# Side-chain swaps in an antibody Fv against a thioredoxin domain-containing protein

The target was a thioredoxin domain-containing protein from Thermofilaceae.

Target sequence: MTEVYAQPGPGTPNGLYVYSREKRGWVLLDRFWLGDNGVHVIYFDNTFCPACRRFDKAWFTFVEKSADRADNTYFMIALCDWFARQCSSEHSKRLFEIFDVHVSPTILFLLRENGKIKRSLKNEGSMTLDRLTLTYALFTATL

Starting Fv, with each chain numbered sequentially: VH: QVQLVQSGAEVKKPGESVKVSCKASGYIFTYHRLHWVRQAPGQGLEWMGWILPGDGDTQYNEKFKGRVTITADKSTSTAYMELSSLRSEDTAVYYCARMDVFDDYWGQGTTVTVSS VL: DIQMTQSPSSLSASVGDRVTITCKASQNVEFNLAWYQQKPGKAPKLLISSLVSSYSGVPSRFSGSGSGTDFTLTISSLQPEDFATYFCQQNLGGVATFGQGTKVEIK

In silico complex, binder last:
């Protein structure tokens, strides 16, 4: 069963979410997944994190403004209650563990080619909408 | 840039304890796990455990059965590994390390010799 | 507990040789497999992983392949500075487990 959410966060299940332009919402994944090719922008989110709640407006605005023009990008949320230590999703927990995420919010930019990471940028802490937008534009400009 | 600098060599007798320090610089100490790994002479690498200095969370290798304690002092950006009830087979080089998917950083190693 | 079995435990080779080292994990460690190089008297150094294409300062003659439980490190043309011990390592679940190591010696 594919479940679609308007804004993953407190009150939605822990898990990995991918933004769907077609559905205009966030699809909760039923498996661990990263795309084999393309840009990934991943928001590591904890339901218990006050800084994440303050960051949410910038994040969802950024995705809504960027998604229609971003054919080569997966916008993702990895949601746990409190990092890998308190996470009811094995898939989101695994992503926190792989990227050693111990600060929230953390925003991770990845370029993947043939299943391997070619370029990465890890921002530990909140970002403004302007910083998100500029960082994304710079990250993608050299593709 | 990132540096992990360990305390000096130790000579101990069986039954004693040793406490090795690891001073971190060049990164935000509270944001990253710090691991302890040892290597006996002529042997492979053996993971002992880690600490996340930001909240004090730890995980240990069960092999050591409560003989190892890993701590951190956030004010000095220093981690400590204490190994108690030393045995001759604990003779090894002890490393602190920051190991993540993008980078690794290792201390210079601390030789601990346990002999009668 | 994930067990890592490395083979061979040692090998002798000449400069210019192709060297292959294998690592088997007791369960799937996809995305969590790394290879480390250690020279005598020095700390280990991250060389290759299943997740990242390349690491700064690592020559292109080093390559990794495999997935799931079976992984291979290849050195395409051995150089004098490559005589060292090589370890595979998994870190799934925050637990680090090293293979027993493969010592590569000059023939």
């Amino acid at each position: 069963m594919t479940e679609v959410y308007a804004q993953p966060g407190p009150g939605t299940p822990n898990g990995l979410y991918v933004y769907s332009r077609e559905k205009r919402g966030w699809v909760l994944l039923d498996r661990f997944w990263l795309g084999d090719n393309g840009v990934h922008v991943i928001y590591f989110d904890n339901t218990f994190c006050p800084a994440c709640r303050r960051f949410d407006k910038a994040w969802f605005t950024f995705v809504e403004k960027s998604a229609d023009r971003a054919d080569n990008t997966y916008f993702m949320i990895a949601l746990c209650d409190w990092f890998a230590r308190q996470c009811s999703s094995e898939h989101s927990k695994r992503l926190f563990e792989i990227f050693d995420v111990h600060v929230s919010p953390t925003i991770l930019f990845l370029l993947r080619e043939n299943g391997k990471i070619k370029r990465s940028l890890k921002n530990e802490g909140s970002m403004t909408l302007d910083r998100l937008t500029l960082t994304y534009a710079l990250f993608t400009a050299t593709l | 840039q990132v540096q992990l600098v360990q305390s000096g060599a130790e000579v101990k007798k069986p039954g004693e304890s040793v406490k090795v320090s690891c001073k971190a610089s060049g990164y935000i100490f509270t944001y990253h796990r710090l691991h302890w790994v040892r290597q006996a002479p002529g042997q492979g690498l053996e993971w002992m455990g880690w600490i996340l200095p930001g909240d004090g969370d730890t995980q240990y290798n069960e092999k050591f059965k409560g003989r190892v304690t890993i701590t951190a002092d956030k004010s000095t950006s220093t981690a400590y590994m204490e190994l108690s009830s030393l045995r001759s087979e604990d003779t090894a080089v002890y490393y602190c390390a920051r190991m993540d998917v993008f980078d690794d950083y290792w201390g210079q190693g601390t030789t601990v010799t346990v002999s009668s | 507990d994930i067990q890592m079995t490395q083979s061979p435990s040692s090998l002798s080779a000449s400069v210019g040789d192709r060297v292959t080292i294998t690592c088997k994990a007791s369960q799937n460690v996809e995305f969590n497999l790394a290879w480390y190089q250690q020279k005598p008297g020095k700390a280990p150094k991250l060389l290759i992983s299943s997740l990242v294409s390349s690491y700064s300062g690592v020559p292109s003659r080093f390559s990794g392949s495999g997935s799931g439980t079976d992984f291979t490190l290849t050195i395409s043309s051995l150089q004098p500075e490559d005589f060292a011990t090589y370890f595979c390592q998994q870190n799934l679940g925050g637990v680090a487990t090293f293979g027993q190591g493969t010592k590569v010696e000059i023939k």

All structures and effects on binding described here came from prediction, and none from laboratory measurement.

## The heavy-chain loops and the F99 patch

The first candidate combined H:Y31H, H:D57Y and H:V101T (H: and L: mark the binder's heavy and light chains; target residues have no prefix). H:Y31 had rested against V103 and E124, H:D57 had formed a salt bridge with R85, and H:V101 had touched F99. Predicted binding rose, and this design became the baseline. H:H31 added a hydrogen bond to E124, H:Y57 lay against R85, and H:T101 hydrogen-bonded to the I98 backbone and, through its own backbone, to D100. The new polar contacts may have outweighed the lost salt bridge.

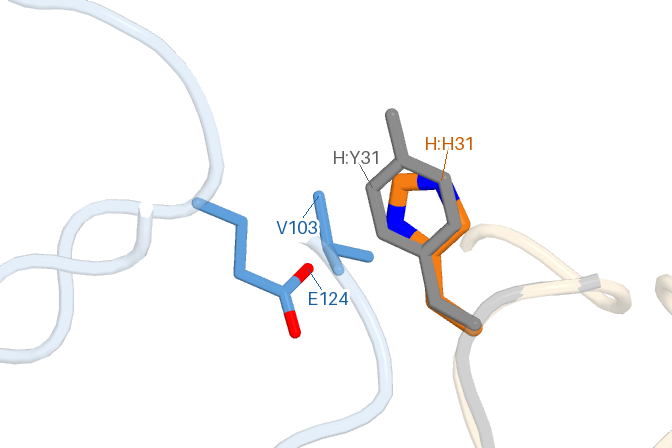
H:Y31H beside V103 and E124, with the old side chain gray, the new one orange and target residues blue. Each close-up shows one of several predicted models, with close polar atoms joined by dashes; the text counts only contacts that most of the models share.

Next came H:L52V, L:S49N and L:L51Y. H:L52 had touched H102, framework residue L:S49 had made a backbone hydrogen bond with K116, and L:L51 had nestled against F99 and I117. Introduced into the baseline, the swaps produced a predicted loss in binding. L:Y51 kept its backbone bond to I117 but shifted onto I98, L:S50 took over the K116 bond, and L:F31 lost F32 and I98. Tyrosine may have been too bulky here.

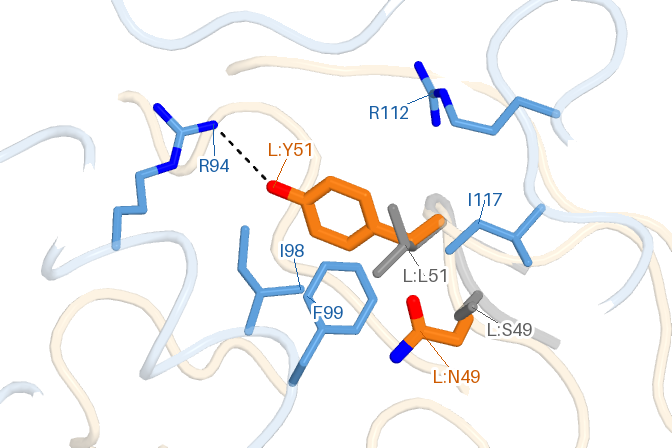
L:L51Y and L:S49N near R94, I98, F99 and I117.

H:Y57F, H:F102H and L:L51I altered the R85 contact and both hydrophobic residues lying against F99 and I117. With them, the binder likely ranked far below the baseline. No reliable complex emerged, although a polar histidine would plausibly suit this greasy patch poorly.

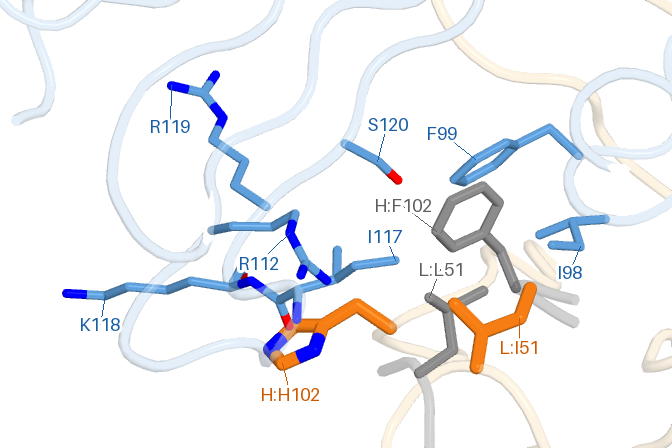
L:L51I and H:F102H near F99, I117 and S120.

## CDR-H2, R85 and neighbouring contacts

H:D55I, H:Y57H and L:V52R replaced the remaining salt-bridge partner of R85, the tyrosine beside it, and a valine grazing K116 and I117. This candidate was expected to bind far less avidly. Its placement was uncertain; removing an acid near R85 and adding a base near K116 could both have been unfavorable.

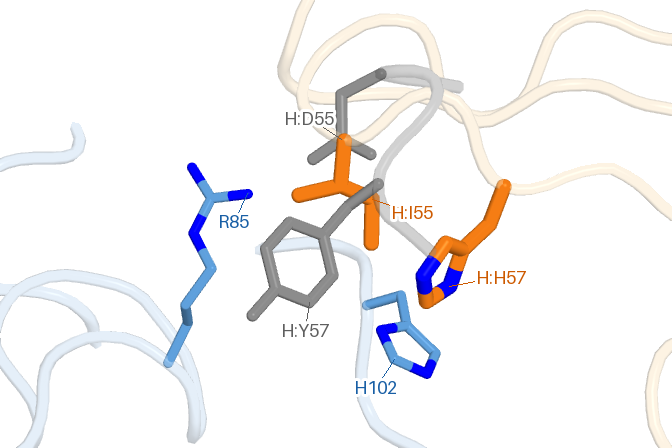
H:D55I and H:Y57H beside R85 and H102.

H:Y57D restored the original aspartate by R85, while H:T101F replaced the threonine bonded to I98 and D100, and L:E30D shortened a glutamate now paired with R94. Modelled binding fell sharply. H:F101 touched I98, F99 and I117 but lost the threonine's hydrogen bonds, L:D30 held R94 only by a backbone bond, and H:D57 met R85 without a salt bridge. Extra hydrophobic contact apparently could not replace the polar links.

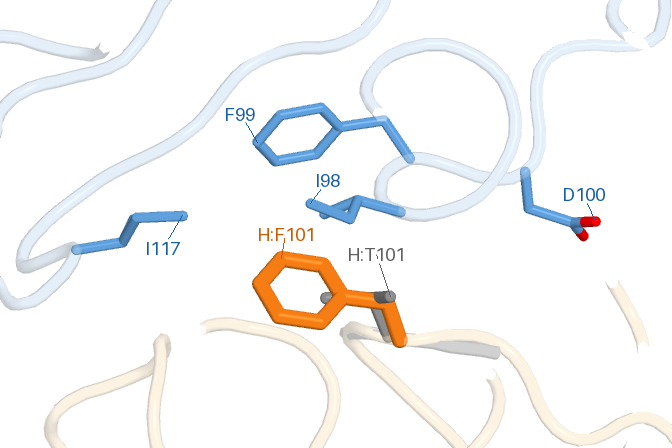
H:T101F among I98, F99, D100 and I117.

The next candidate carried H:L52M, at the H102 contact, with H:D55R and H:Y57E, both facing R85. These swaps produced a large predicted loss in binding. H:M52 still touched H102 and H:R55 hydrogen-bonded to it, but the salt bridge was gone and H:E57 scarcely reached R85. Moving the acid to position 57 seemed no substitute for having it at 55.

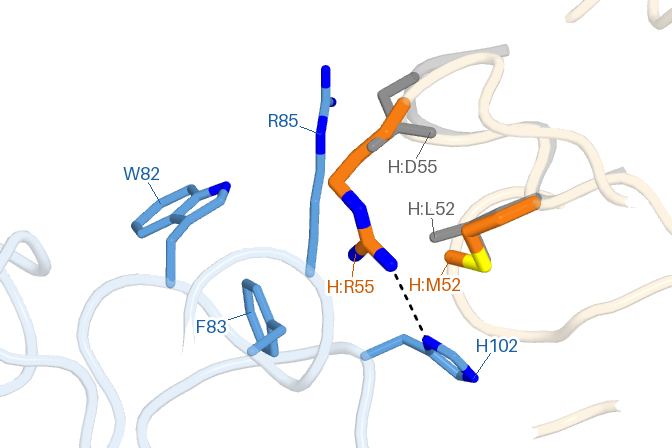
H:D55R and H:L52M near W82, F83, R85 and H102.

## The light chain and the I117 strand

H:F102L, L:V52F and L:S53T followed. H:F102 had lain against F99, I117 and S120, L:V52 had skimmed K116 and I117, and L:S53 had hydrogen-bonded to the I117 backbone. The resulting binder likely ranked far below the baseline. It docked differently, with H:L102 on M127 and R131, L:F52 on L134 and T135, and L:T53 without a stable partner. The original pose may have depended on a close fit along the I117 strand.

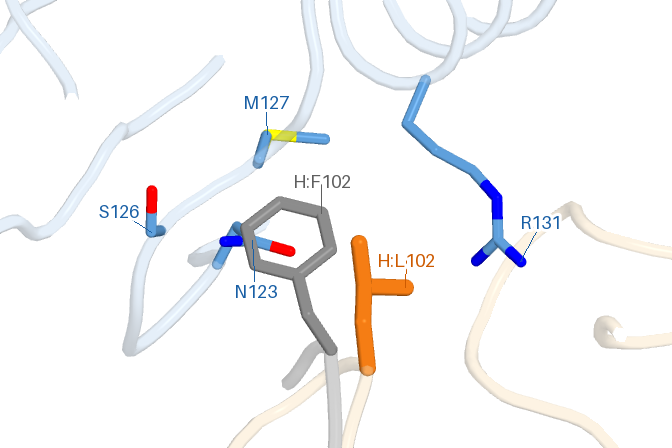
H:F102L near M127 and R131, with the baseline binder superimposed on this candidate's pose.

H:D55S removed the acid paired with R85, L:N32Y enlarged a residue brushing I98, and L:S49M replaced the serine bonded to K116. The model suggested much less avid binding and gave no dependable arrangement. Both the lost charge and crowding by the larger side chains were possible causes.

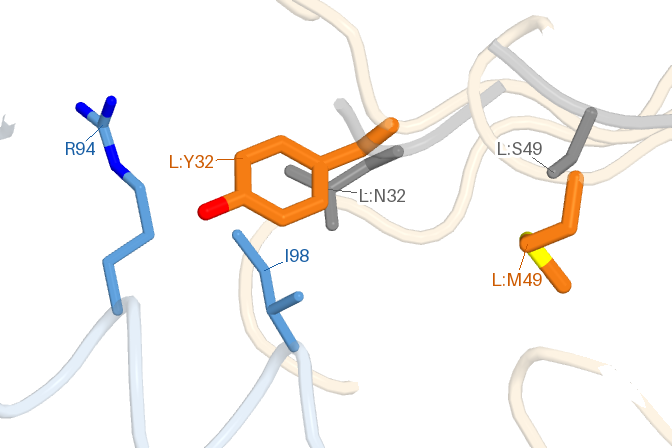
L:N32Y and L:S49M near R94 and I98, drawn in the baseline's pose.

H:Y57R changed the residue lying on R85, L:L51I the one on F99 and I117, and L:A96V one with no lasting target contact. Predicted binding dropped steeply. The complex could not be placed with confidence, though repulsion between H:R57 and R85 was a plausible contributor.

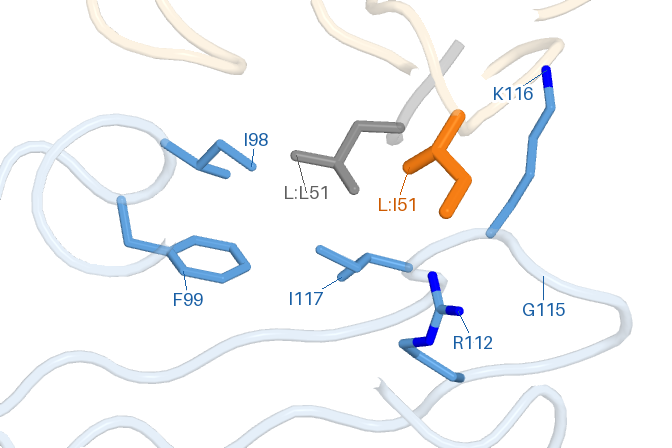
L:L51I near F99, K116 and I117, drawn in the baseline's pose.

H:R33I, H:Y57M and L:V52K altered residues touching H102, R85 and, faintly, K116 and I117. Together they produced a large loss in computed binding. Each new side chain kept roughly the same neighbours, yet H:T101 lost its bond to D100 and L:L51 its side-chain contact with F99 and I117. The cost seemed to lie in an indirect loosening of the central patch.

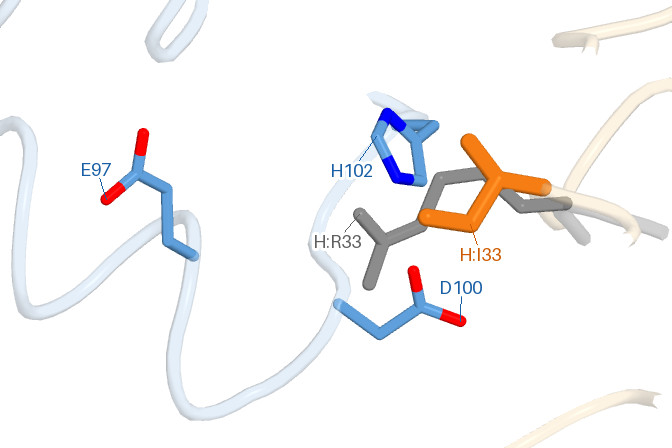
H:R33I near E97, D100 and H102.

L:F31G removed a ring resting on F32 and I98, L:L51R put a charge against F99 and I117, and L:V52E put another beside K116. The candidate likely ranked far below the baseline, and no trustworthy pose was found. Stripping so much hydrophobic surface from the light chain was a probable reason.

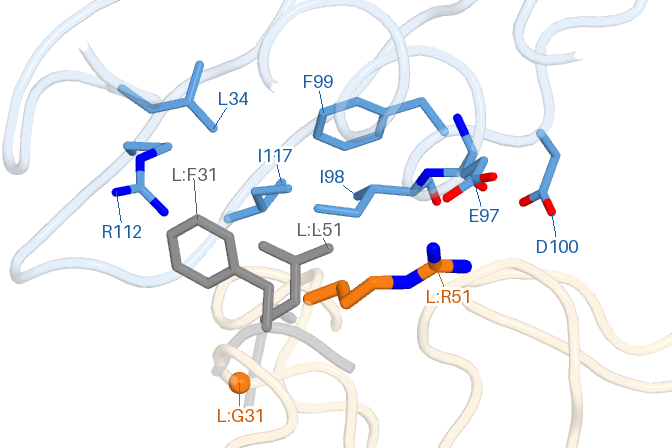
L:L51R and L:F31G near I98, F99 and I117, drawn in the baseline's pose.

H:H31A, L:E30W and L:S49G replaced the binder's polar partners of E124, R94 and K116. This design was expected to bind much less avidly. All the new residues made only glancing contact, H:T101 lost its D100 bond, and L:L51 left F99. New backbone bonds from L:S50 and L:G64 to K116 apparently did not compensate.

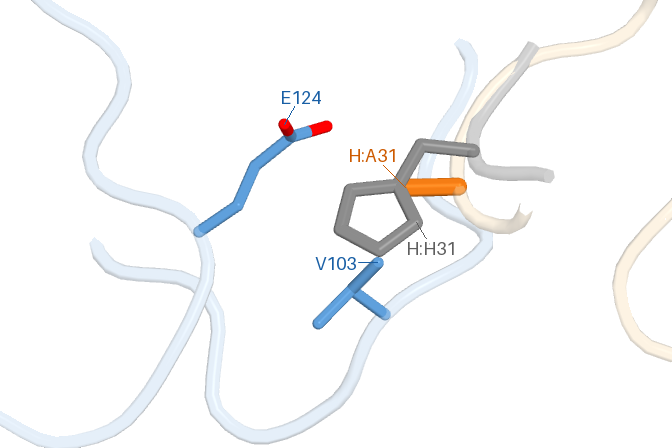
H:H31A beside V103 and E124.

## The CDR3 loops around D100

Another candidate combined L:N32T, L:L51I and L:N91R. L:N32 had just reached I98, L:L51 had lain on F99 and I117, and L:N91 had had no regular partner. Predicted binding went up, and this design became the baseline. L:R91 formed a salt bridge with D100, L:T32 and L:I51 kept their predecessors' contacts, and L:E30 now met R94 through a backbone hydrogen bond. The arginine was the likeliest contributor, perhaps offsetting repulsion between the target's D100 and the binder's H:D100, but it was never tested alone.

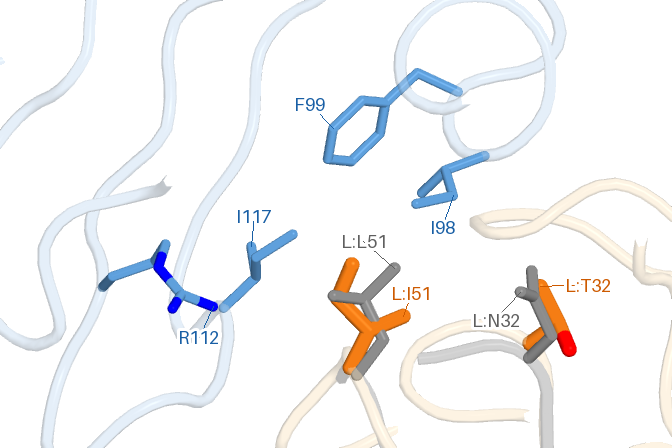
L:L51I and L:N32T near I98, F99 and I117.

H:M99I changed a residue grazing D100, L:E30I the one bonded to R94, and L:R91K the new partner of D100. Introduced into the baseline, they produced a predicted loss in binding. L:K91 kept the salt bridge and H:I99 stayed marginal, while L:I30 lost the R94 bond. That loss, or lysine's different geometry, might have been responsible.

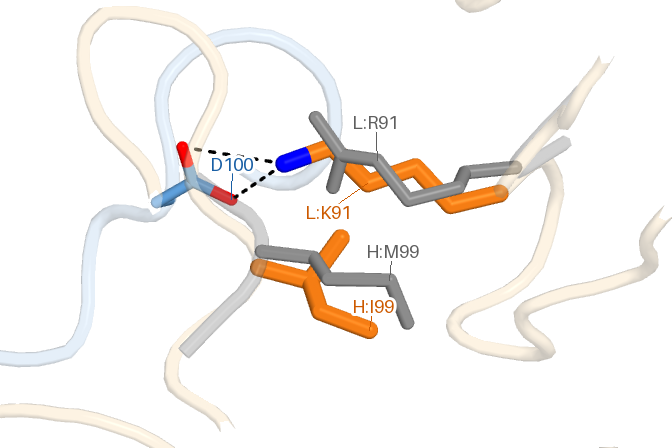
L:R91K and H:M99I beside D100.

H:L52N made the H102 contact polar, while H:T101W and H:F102W enlarged the residues bonded to I98 and D100 and seated on F99, I117 and S120. The binder likely ranked far below the baseline. No convincing complex formed, perhaps because adjacent tryptophans overfilled the site.

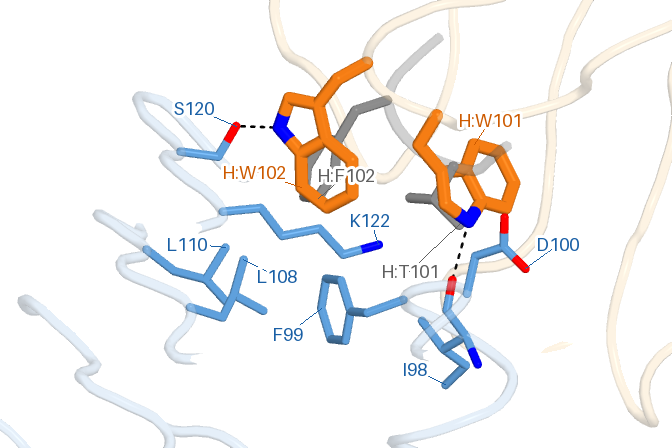
H:F102W and H:T101W near I98, F99, L108 and S120.

H:T101K, L:S49G and L:S53M replaced the threonine bonded to I98 and D100, a serine now only brushing K116, and the serine bonded to I117. Much less avid binding was predicted, with no settled pose. Neither long side chain would be expected to reproduce a small hydroxyl's bond to the target backbone.

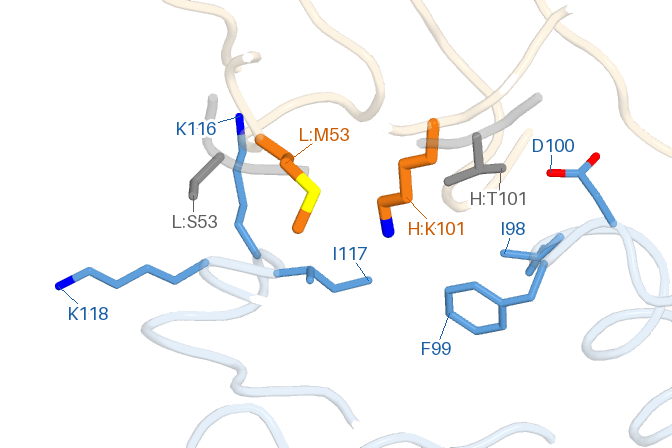
H:T101K and L:S53M near I98, D100 and I117, drawn in the baseline's pose.

H:H31Y and L:I51L restored the starting residues facing V103 and E124 and facing F99 and I117, while H:D100E lengthened the acid next to D100. Predicted binding stayed about level, and the baseline was retained. The E124 hydrogen bond disappeared, but the other contacts and the like-charge pairing persisted. Barring effects that cancelled, neither H:H31 nor L:I51 appeared essential.

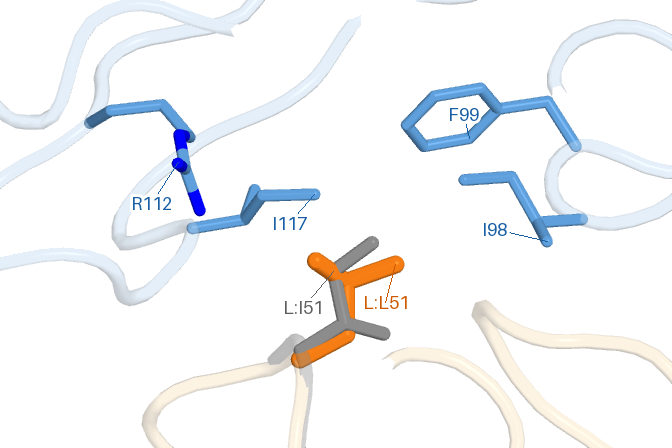
L:I51L near I98, F99, R112 and I117.

## The interface as a whole

The best design carried H:Y31H, H:D57Y, H:V101T, L:N32T, L:L51I and L:N91R. It had a confidently modelled interface and was predicted to bind better than the starting Fv.

Final sequence: VH: QVQLVQSGAEVKKPGESVKVSCKASGYIFTHHRLHWVRQAPGQGLEWMGWILPGDGYTQYNEKFKGRVTITADKSTSTAYMELSSLRSEDTAVYYCARMDTFDDYWGQGTTVTVSS VL: DIQMTQSPSSLSASVGDRVTITCKASQNVEFTLAWYQQKPGKAPKLLISSIVSSYSGVPSRFSGSGSGTDFTLTISSLQPEDFATYFCQQRLGGVATFGQGTKVEIK

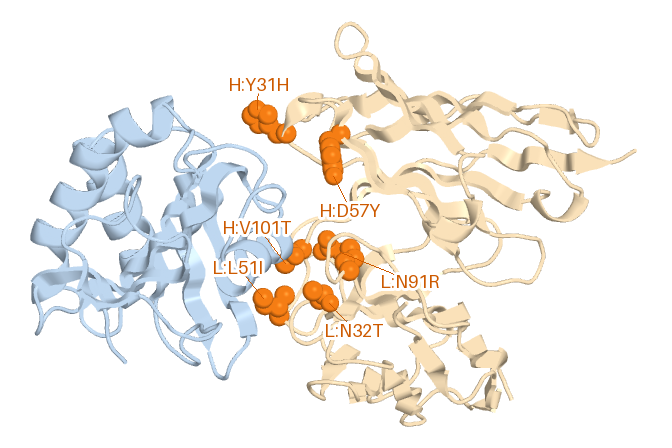
The final complex, with the target pale blue, the binder pale orange and side chains differing from the start as orange spheres.

Because swaps always came in groups, preferences at single positions remained inferences. The predictions favored a hydrophobic centre, with phenylalanine at H:102 and leucine or isoleucine at L:51 covering F99 and I117, and L:F31 on F32 and I98. Around it they favored small hydroxyl residues at H:101 and L:53, bonded to the backbones of I98 and I117. Charge was best matched by aspartate at H:55 for R85, arginine at L:91 for D100 and glutamate at L:30 near R94. H:R33 and H:L52 covered H102, H:Y57 lay on R85, and H:31 accepted histidine or tyrosine.

The predictions disfavored designs with bulky residues at H:101, tyrosine or arginine at L:51, large or charged residues at L:52, or positive charge facing R85. Added contacts generally did not pay for disturbing the central patch or its hydrogen bonds.